# A helical minibinder for the Panacea domain of a SocA-like antitoxin

This site asks a binder to cover exposed aromatic and aliphatic side chains while accommodating neighbouring carboxylates, which are costly to remove from water. The target is a bacterial antitoxin SocA-like Panacea domain-containing protein, and the binder has 88 residues.

Target sequence: MADIKAARIRIAKVFGTEEAPEVNRKSLLIYRAYLLQRLDQTAVITGREDFLWEEFYVFGPGEKDKYEKLKKKRASYTDEFELIDILGKIVEERDLIARVKRLSDGKTFDIGLSWLTAKEKKTGTYQLFDDFATWVVNW

Starting binder: GLTVREKYIKRFLKERRGWFEVYFSNGFSKEKIKNFIKKLLEKIYRKRGVKNPKEKNKVREIFFKFLKEMFPEYADEIQKIKELVEKA

Computed backbone of the complex, before any changes:
Amino acid sequence: MADIKAARIRIAKVFGTEEAPEVNRKSLLIYRAYLLQRLDQTAVITGREDFLWEEFYVFGPGEKDKYEKLKKKRASYTDEFELIDILGKIVEERDLIARVKRLSDGKTFDIGLSWLTAKEKKTGTYQLFDDFATWVVNW
Amino acid sequence: GLTVREKYIKRFLKERRGWFEVYFSNGFSKEKIKNFIKKLLEKIYRKRGVKNPKEKNKVREIFFKFLKEMFPEYADEIQKIKELVEKA
Repeated sequence: MADIKAARIRIAKVFGTEEAPEVNRKSLLIYRAYLLQRLDQTAVITGREDFLWEEFYVFGPGEKDKYEKLKKKRASYTDEFELIDILGKIVEERDLIARVKRLSDGKTFDIGLSWLTAKEKKTGTYQLFDDFATWVVNW
Repeated sequence: GLTVREKYIKRFLKERRGWFEVYFSNGFSKEKIKNFIKKLLEKIYRKRGVKNPKEKNKVREIFFKFLKEMFPEYADEIQKIKELVEKA
């Protein structure tokens, strides 16, 4: 669980300022460049929590057998991925897009970067994913 | 303008409009909709670092305000669900 106070200091350092800016196109592109220089792209990544489409099935009214069929075609938060790229395209001025490769079958997906985390918790790459997700939600 | 918290909650609900349409239009019980909403509120508390009861209450007020704005035809049902969430 991220401590927002501690994250505030680390996030401000991404921008070289005393206070992190609000989330917008300009600040997202700065963050993208920072992350591309520092993320370990060989790290195994997964979903931080159920992806938006999965809520309907995980704790909503969706049928479990249909969920299992959809997980074959769609990316699930329980999947493991390798990061291919962070795209220059911005999601509604609020998120970056990660292009990822699913390790189980090699399929490629584009997933909001703020929905992802590194599987190994005690790494610099984990902290980078967590701080980005915290910033997107709180600024 | 809206605060950062208000913008987040409004966007959060907008992304999930379809789930609420399914719940309201298919006649799910208030208890099932309440449980779904409690799960969503827990996500908001966790993501926003909301821990104390006073701040949780402010989040709930904003959440239900925007939900009623999104579904004015279900405002009475939403109000009853809000009361169920507050009693739990």

Every structure and effect here is computed, and none rests on a binding measurement. Each round is compared with the reference, the best design so far, and its changes are dropped unless stated otherwise. Target residues are labelled as such; all others are the binder's.

## Round 1: R16D, F36W, R48S

Changing R to D at position 16, F to W at position 36 and R to S at position 48 gives a large predicted loss. The binder cannot be placed reliably. In the reference, R16 on helix 1 pairs with target E55, which aspartate might repel. On helix 2, F36 covers target F59 and G60, and R48 hydrogen-bonds to target V137 and N138.

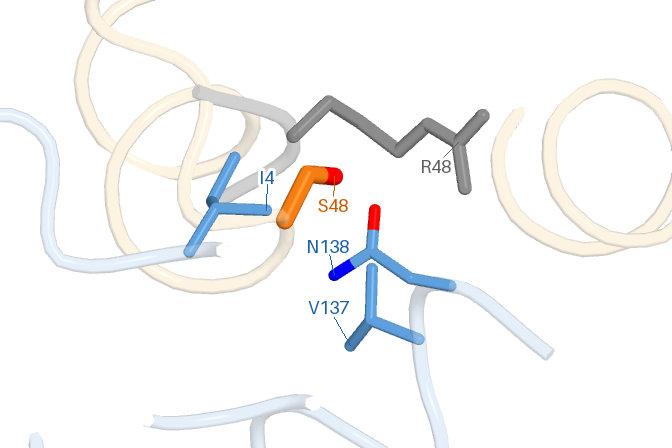
R48S beside target I4, V137 and N138, with the old side chain gray, the new one orange and target residues blue. Dashes in these pictures mark polar contacts in a single prediction; the text goes by what most predictions agree on, which may be fewer bonds.

## Round 2: W19Y, Y23F

With W to Y at position 19 and Y to F at position 23, the design scores about level with the reference. These helix 1 rings still meet target F56 and P61, respectively. Y19 adds hydrogen bonds to the backbone of target L52 and W53, perhaps offset by lost packing at K43.

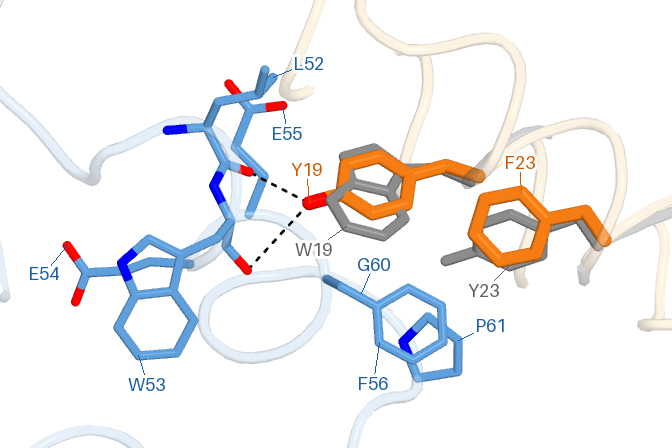
W19Y and Y23F with target L52, W53, F56 and P61.

## Round 3: R48Y, K51E

R to Y at position 48 plus K to E at position 51 is expected to hurt. Tyrosine lies against target V137 and N138 but makes neither of arginine's hydrogen bonds, a plausible cost. Loop residue 51 also loses its marginal contact with target M1.

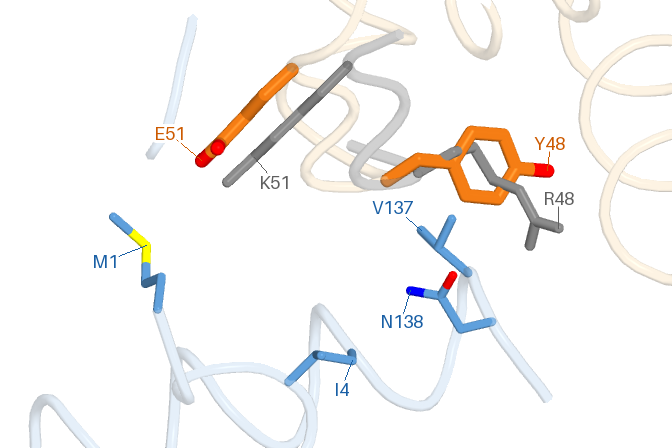
R48Y and K51E near target M1, V137 and N138.

## Round 4: Y8Q, R16M, K51R

The calculation strongly disfavors Y to Q at position 8, R to M at position 16 and K to R at position 51 together. No dependable complex emerges. Removing the ring that rests on target V137, or the charge that pairs with target E55, could be responsible.

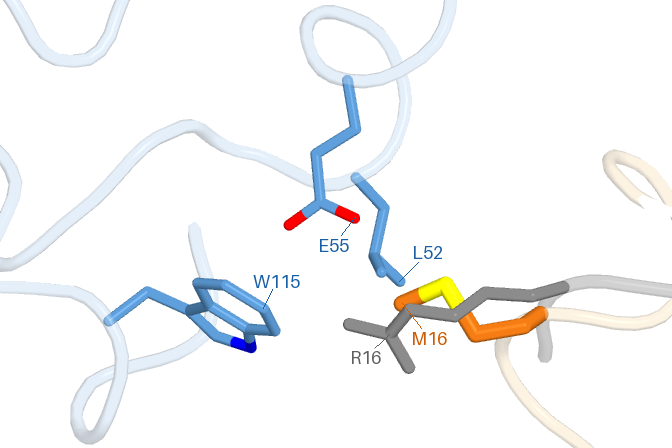
R16M with target L52, E55 and W115.

## Round 5: V4K, F28Y

V to K at position 4 and F to Y at position 28 bring a predicted gain, and both enter the reference. On helix 1, K4 grazes target N138 and W139 as valine does, and now also target E22. Loop residue 28 stays on target P61. Lysine may suit the acidic surface, but the contacts do not clearly explain the gain.

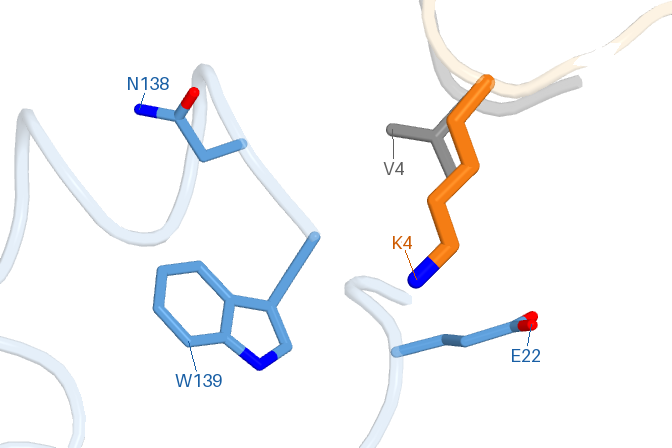
V4K near target E22, N138 and W139.

## Round 6: K39G, E77K

The predicted effect of K to G at position 39 with E to K at position 77 is negative. Glycine gives up most of lysine's contact with target F59 and may loosen helix 2. Position 77, on helix 4, has no consistent partner either way, although its charge reversal could matter indirectly.

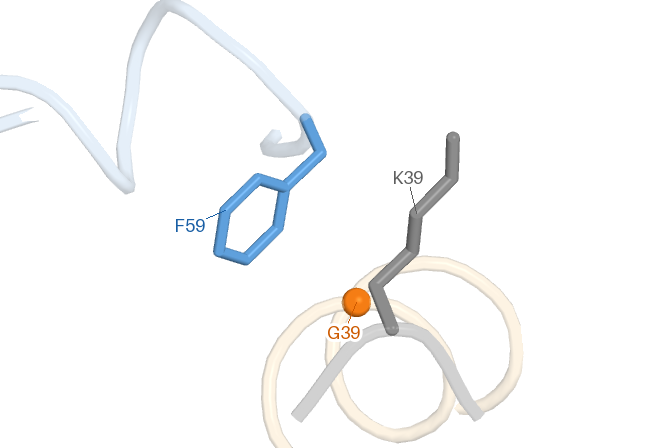
K39G beside target F59.

## Round 7: R16H, K39M

A design with R to H at position 16 and K to M at position 39 scores below the reference. Histidine stays on target L52 but trades the salt bridge to target E55 for a hydrogen bond, probably a poorer match for a carboxylate. M39 keeps contact with target F59, while L40 loses it.

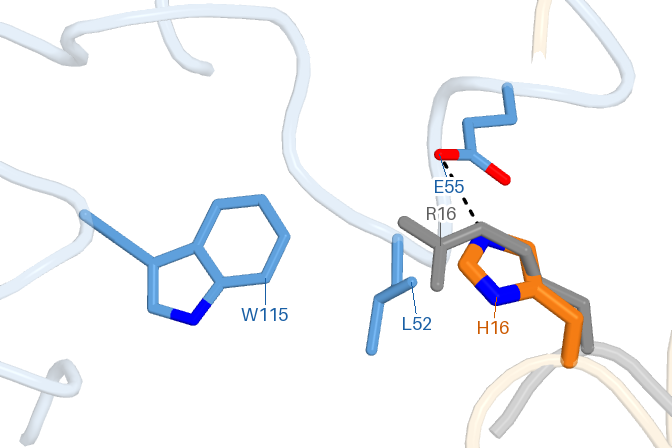
R16H with target L52, E55 and W115.

## Round 8: R16I, W19E, R48M

Combining R to I at position 16, W to E at position 19 and R to M at position 48 yields a predicted loss. The binder shifts, and E19 pairs with target R74. That apparently cannot repay losing R16's salt bridge to target E55 and R48's hydrogen bond to target V137.

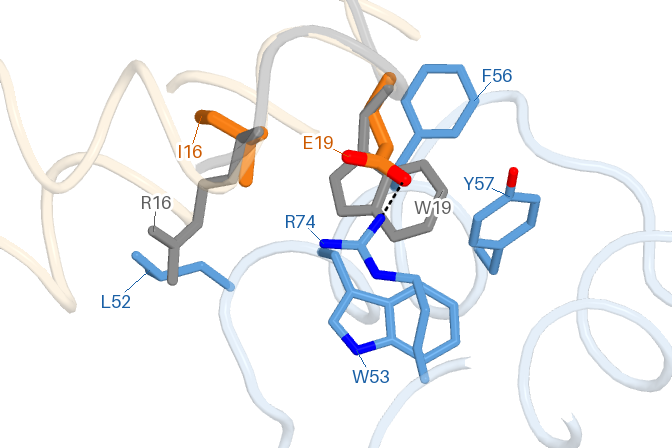
W19E and R16I near target L52, W53, F56 and R74, with the old binder overlaid on the new pose.

## Round 9: L40I, R48V

L to I at position 40 with R to V at position 48 scores far below the reference. On helix 2, isoleucine retains contact with target F59. Valine is the likelier cause, since its short, nonpolar side chain hardly reaches target V137 and cannot bond to that backbone.

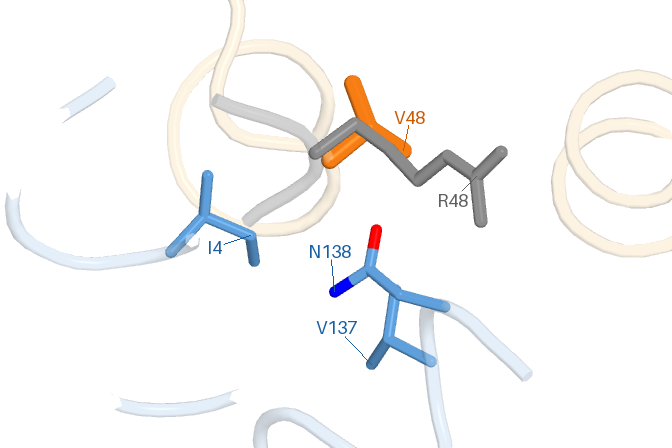
R48V beside target I4, V137 and N138.

## Round 10: R46M, R48D

A large predicted loss follows R to M at position 46 and R to D at position 48. The binding geometry becomes uncertain. The changes remove R46's salt bridge to target E49 and R48's hydrogen bond to target V137, and the added negative charge probably suits this acidic site poorly.

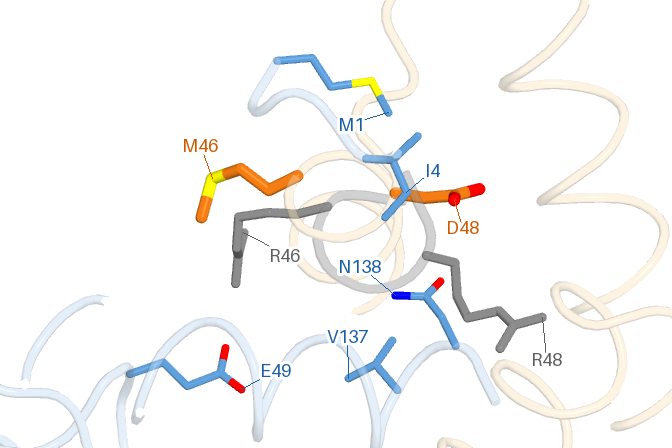
R48D and R46M with target E49, V137 and N138.

## Round 11: R11Y, F36M, K43T

R to Y at position 11, F to M at position 36 and K to T at position 43 are expected to hurt badly. Y11, on helix 1, removes a like charge beside target R94. However, threonine on helix 2 forfeits lysine's salt bridges to target E49, D50 and E55, and M36 only skims target F59. These losses probably outweigh any relief.

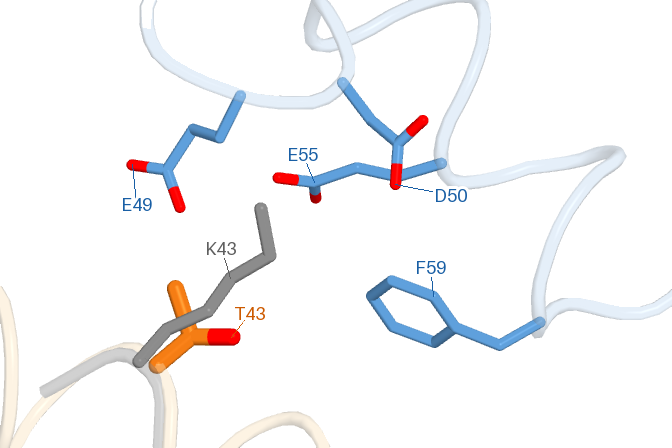
K43T with target E49, D50, E55 and F59.

## Round 12: F36V, K43H

F to V at position 36 paired with K to H at position 43 is strongly disfavored by the calculation. There is no trustworthy complex to inspect. Valine offers less surface to target F59, and the shorter, mostly neutral histidine seems a poor substitute for lysine among carboxylates.

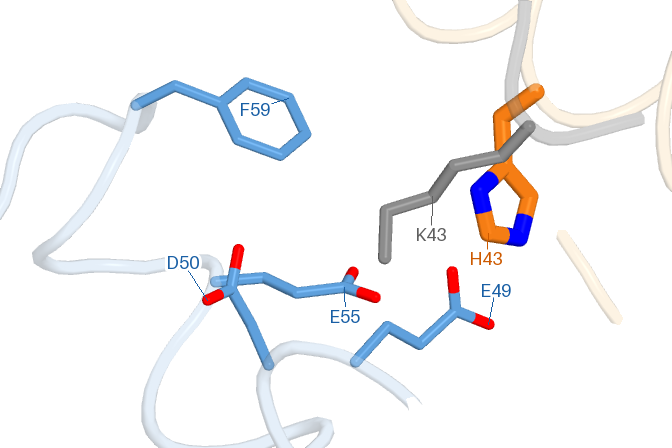
K43H near target E49, D50, E55 and F59.

## Round 13: E15L, Y28W

For E to L at position 15 and Y to W at position 28, the predicted effect is negative. On helix 1, leucine makes less contact with target L52 than glutamate does. Tryptophan stays on target P61 without gaining partners, while V22 leaves target F56, suggesting a disturbed fit.

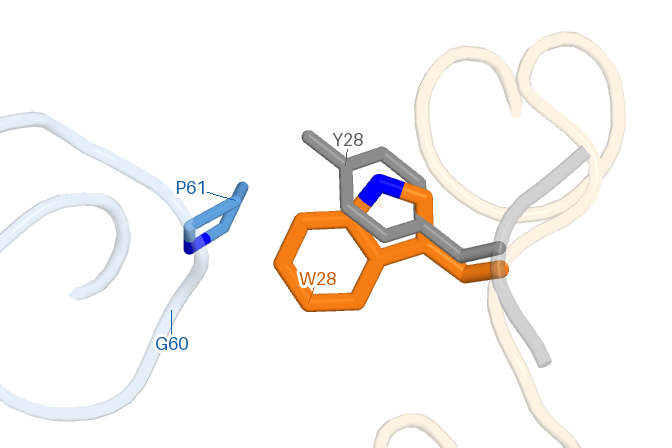
Y28W beside target G60 and P61.

## Round 14: E15M, R16Y, K43W

Changing E to M at position 15, R to Y at position 16 and K to W at position 43 produces a large predicted loss. The binder finds no convincing placement. Both positive partners of target E55 become bulky neutral rings, which may crowd that acid while leaving it unpaired.

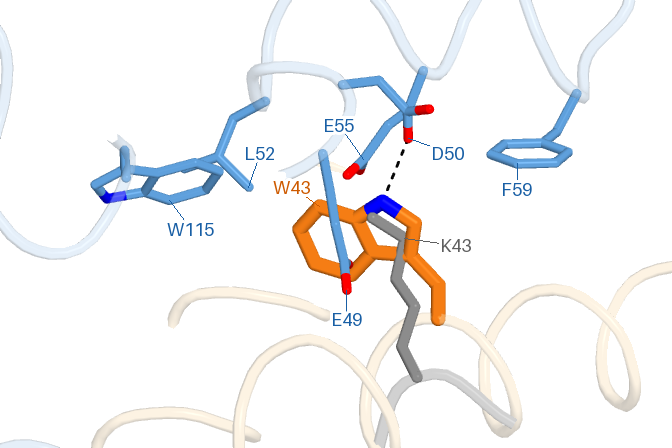
K43W among target E49, D50, E55 and F59.

## Round 15: Y8F, K43S

With Y to F at position 8 and K to S at position 43, the design scores far below the reference. F8 still rests on target V137, whereas serine only brushes target E49 and forms no salt bridge. The missing lysine is the obvious suspect, though the lost tyrosine hydroxyl may contribute.

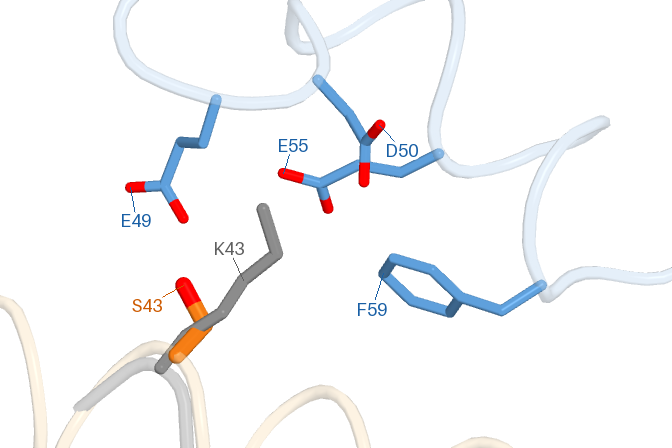
K43S with target E49, D50, E55 and F59.

## Round 16: F36M, K47R

F to M at position 36 and K to R at position 47 leave the prediction essentially unchanged. Methionine covers target F59, though no longer target G60. On helix 2, R47 preserves the salt bridge to target E49 and the backbone hydrogen bond to target N138. This tolerance suggests that M36 alone does not explain round 11.

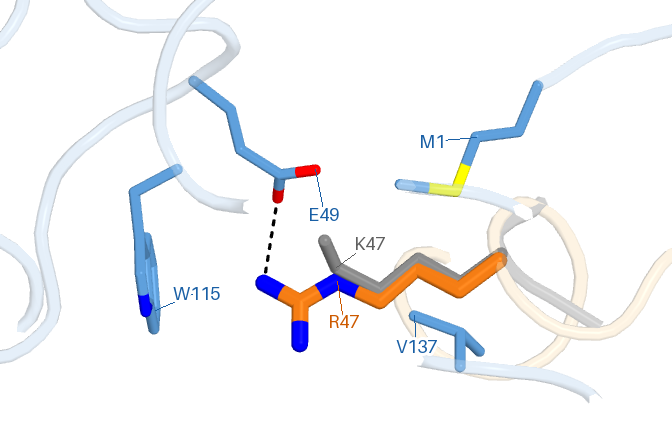
K47R near target M1, E49, W115 and V137.

## Round 17: R11K, F36L, R48K

The predicted effect is strongly negative for R to K at position 11, F to L at position 36 and R to K at position 48. K11 leaves target R94, L36 still meets target F59, and K48 hydrogen-bonds to target V137 and N138. K43 loses its salt bridge to target E49, but the contacts do not account for so large a drop.

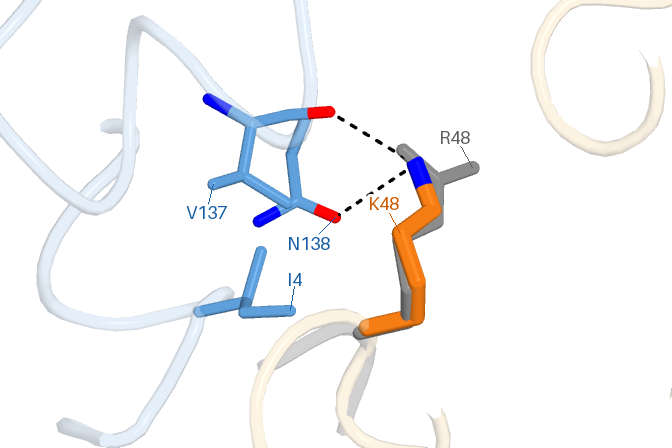
R48K beside target I4, V137 and N138.

## Round 18: Y23L, K39G, K47Q

The calculation favors Y to L at position 23, K to G at position 39 and K to Q at position 47, and all are carried forward. L23 reaches target F56 as well as P61, and K32 joins it on target P61. Q47 gives up the salt bridge to target E49 but keeps the backbone bond to target N138. G39 again withdraws from target F59. Improved nonpolar packing may explain the gain, but no change is isolated.

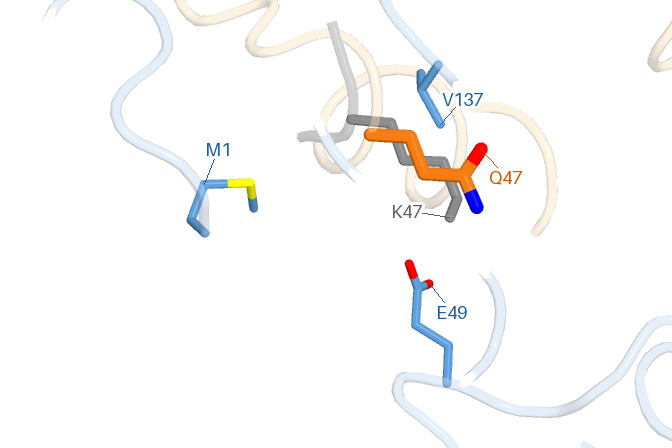
K47Q with target M1, E49 and V137.

## Round 19: K4E, Y8F, G39L

K to E at position 4, Y to F at position 8 and G to L at position 39 give a large predicted loss. Leucine restores packing against target F59 and F8 stays on target V137, while residue 4 loses its faint contact with target N138. K32 leaves target P61, and K43 loses its hydrogen bond to the target D50 backbone. The charge reversal or missing hydroxyl could also matter.

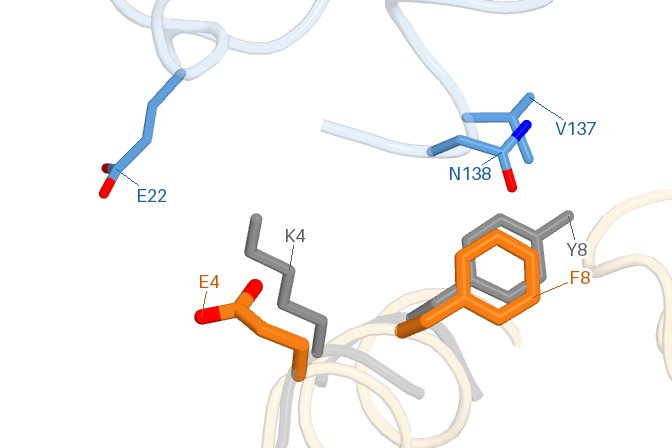
Y8F and K4E near target E22, V137 and N138.

## What this target wants from a binder

The best design comes from round 18 and includes the round 5 changes. It scores far above the start, with a confidently predicted interface.

Final binder: GLTKREKYIKRFLKERRGWFEVLFSNGYSKEKIKNFIKGLLEKIYRQRGVKNPKEKNKVREIFFKFLKEMFPEYADEIQKIKELVEKA

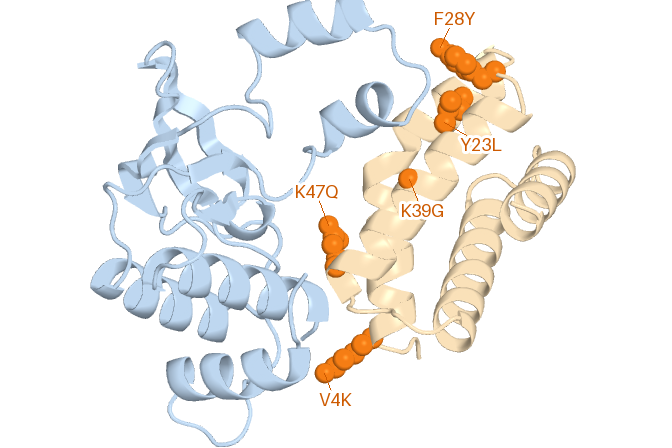
The final complex, with the target pale blue, the binder pale orange and side chains that differ from the start as orange spheres.

The predictions favor long, positive side chains facing the acids: R16 at target E55, K43 at target D50 and E55, and R46 at target E49. They also favor R48, bonded to the target V137 backbone. Every design replacing R16, K43 or R48 scores below its reference, although each carries other changes too. Position 47 can do without its charge.

Over target W53, F56, F59 and P61, the favored surface is hydrophobic, built from W19, V22, L23, Y28, F36 and L40. Tyrosine at 19 and methionine at 36 appear tolerated. Y8 covers target V137, and all designs lacking it show large predicted losses, whereas position 39 needs no side chain in the final context.

The calculations argue against neutral or acidic replacements at 16, 43 and 48, and against assuming that a similar side chain is safe simply because its contacts survive.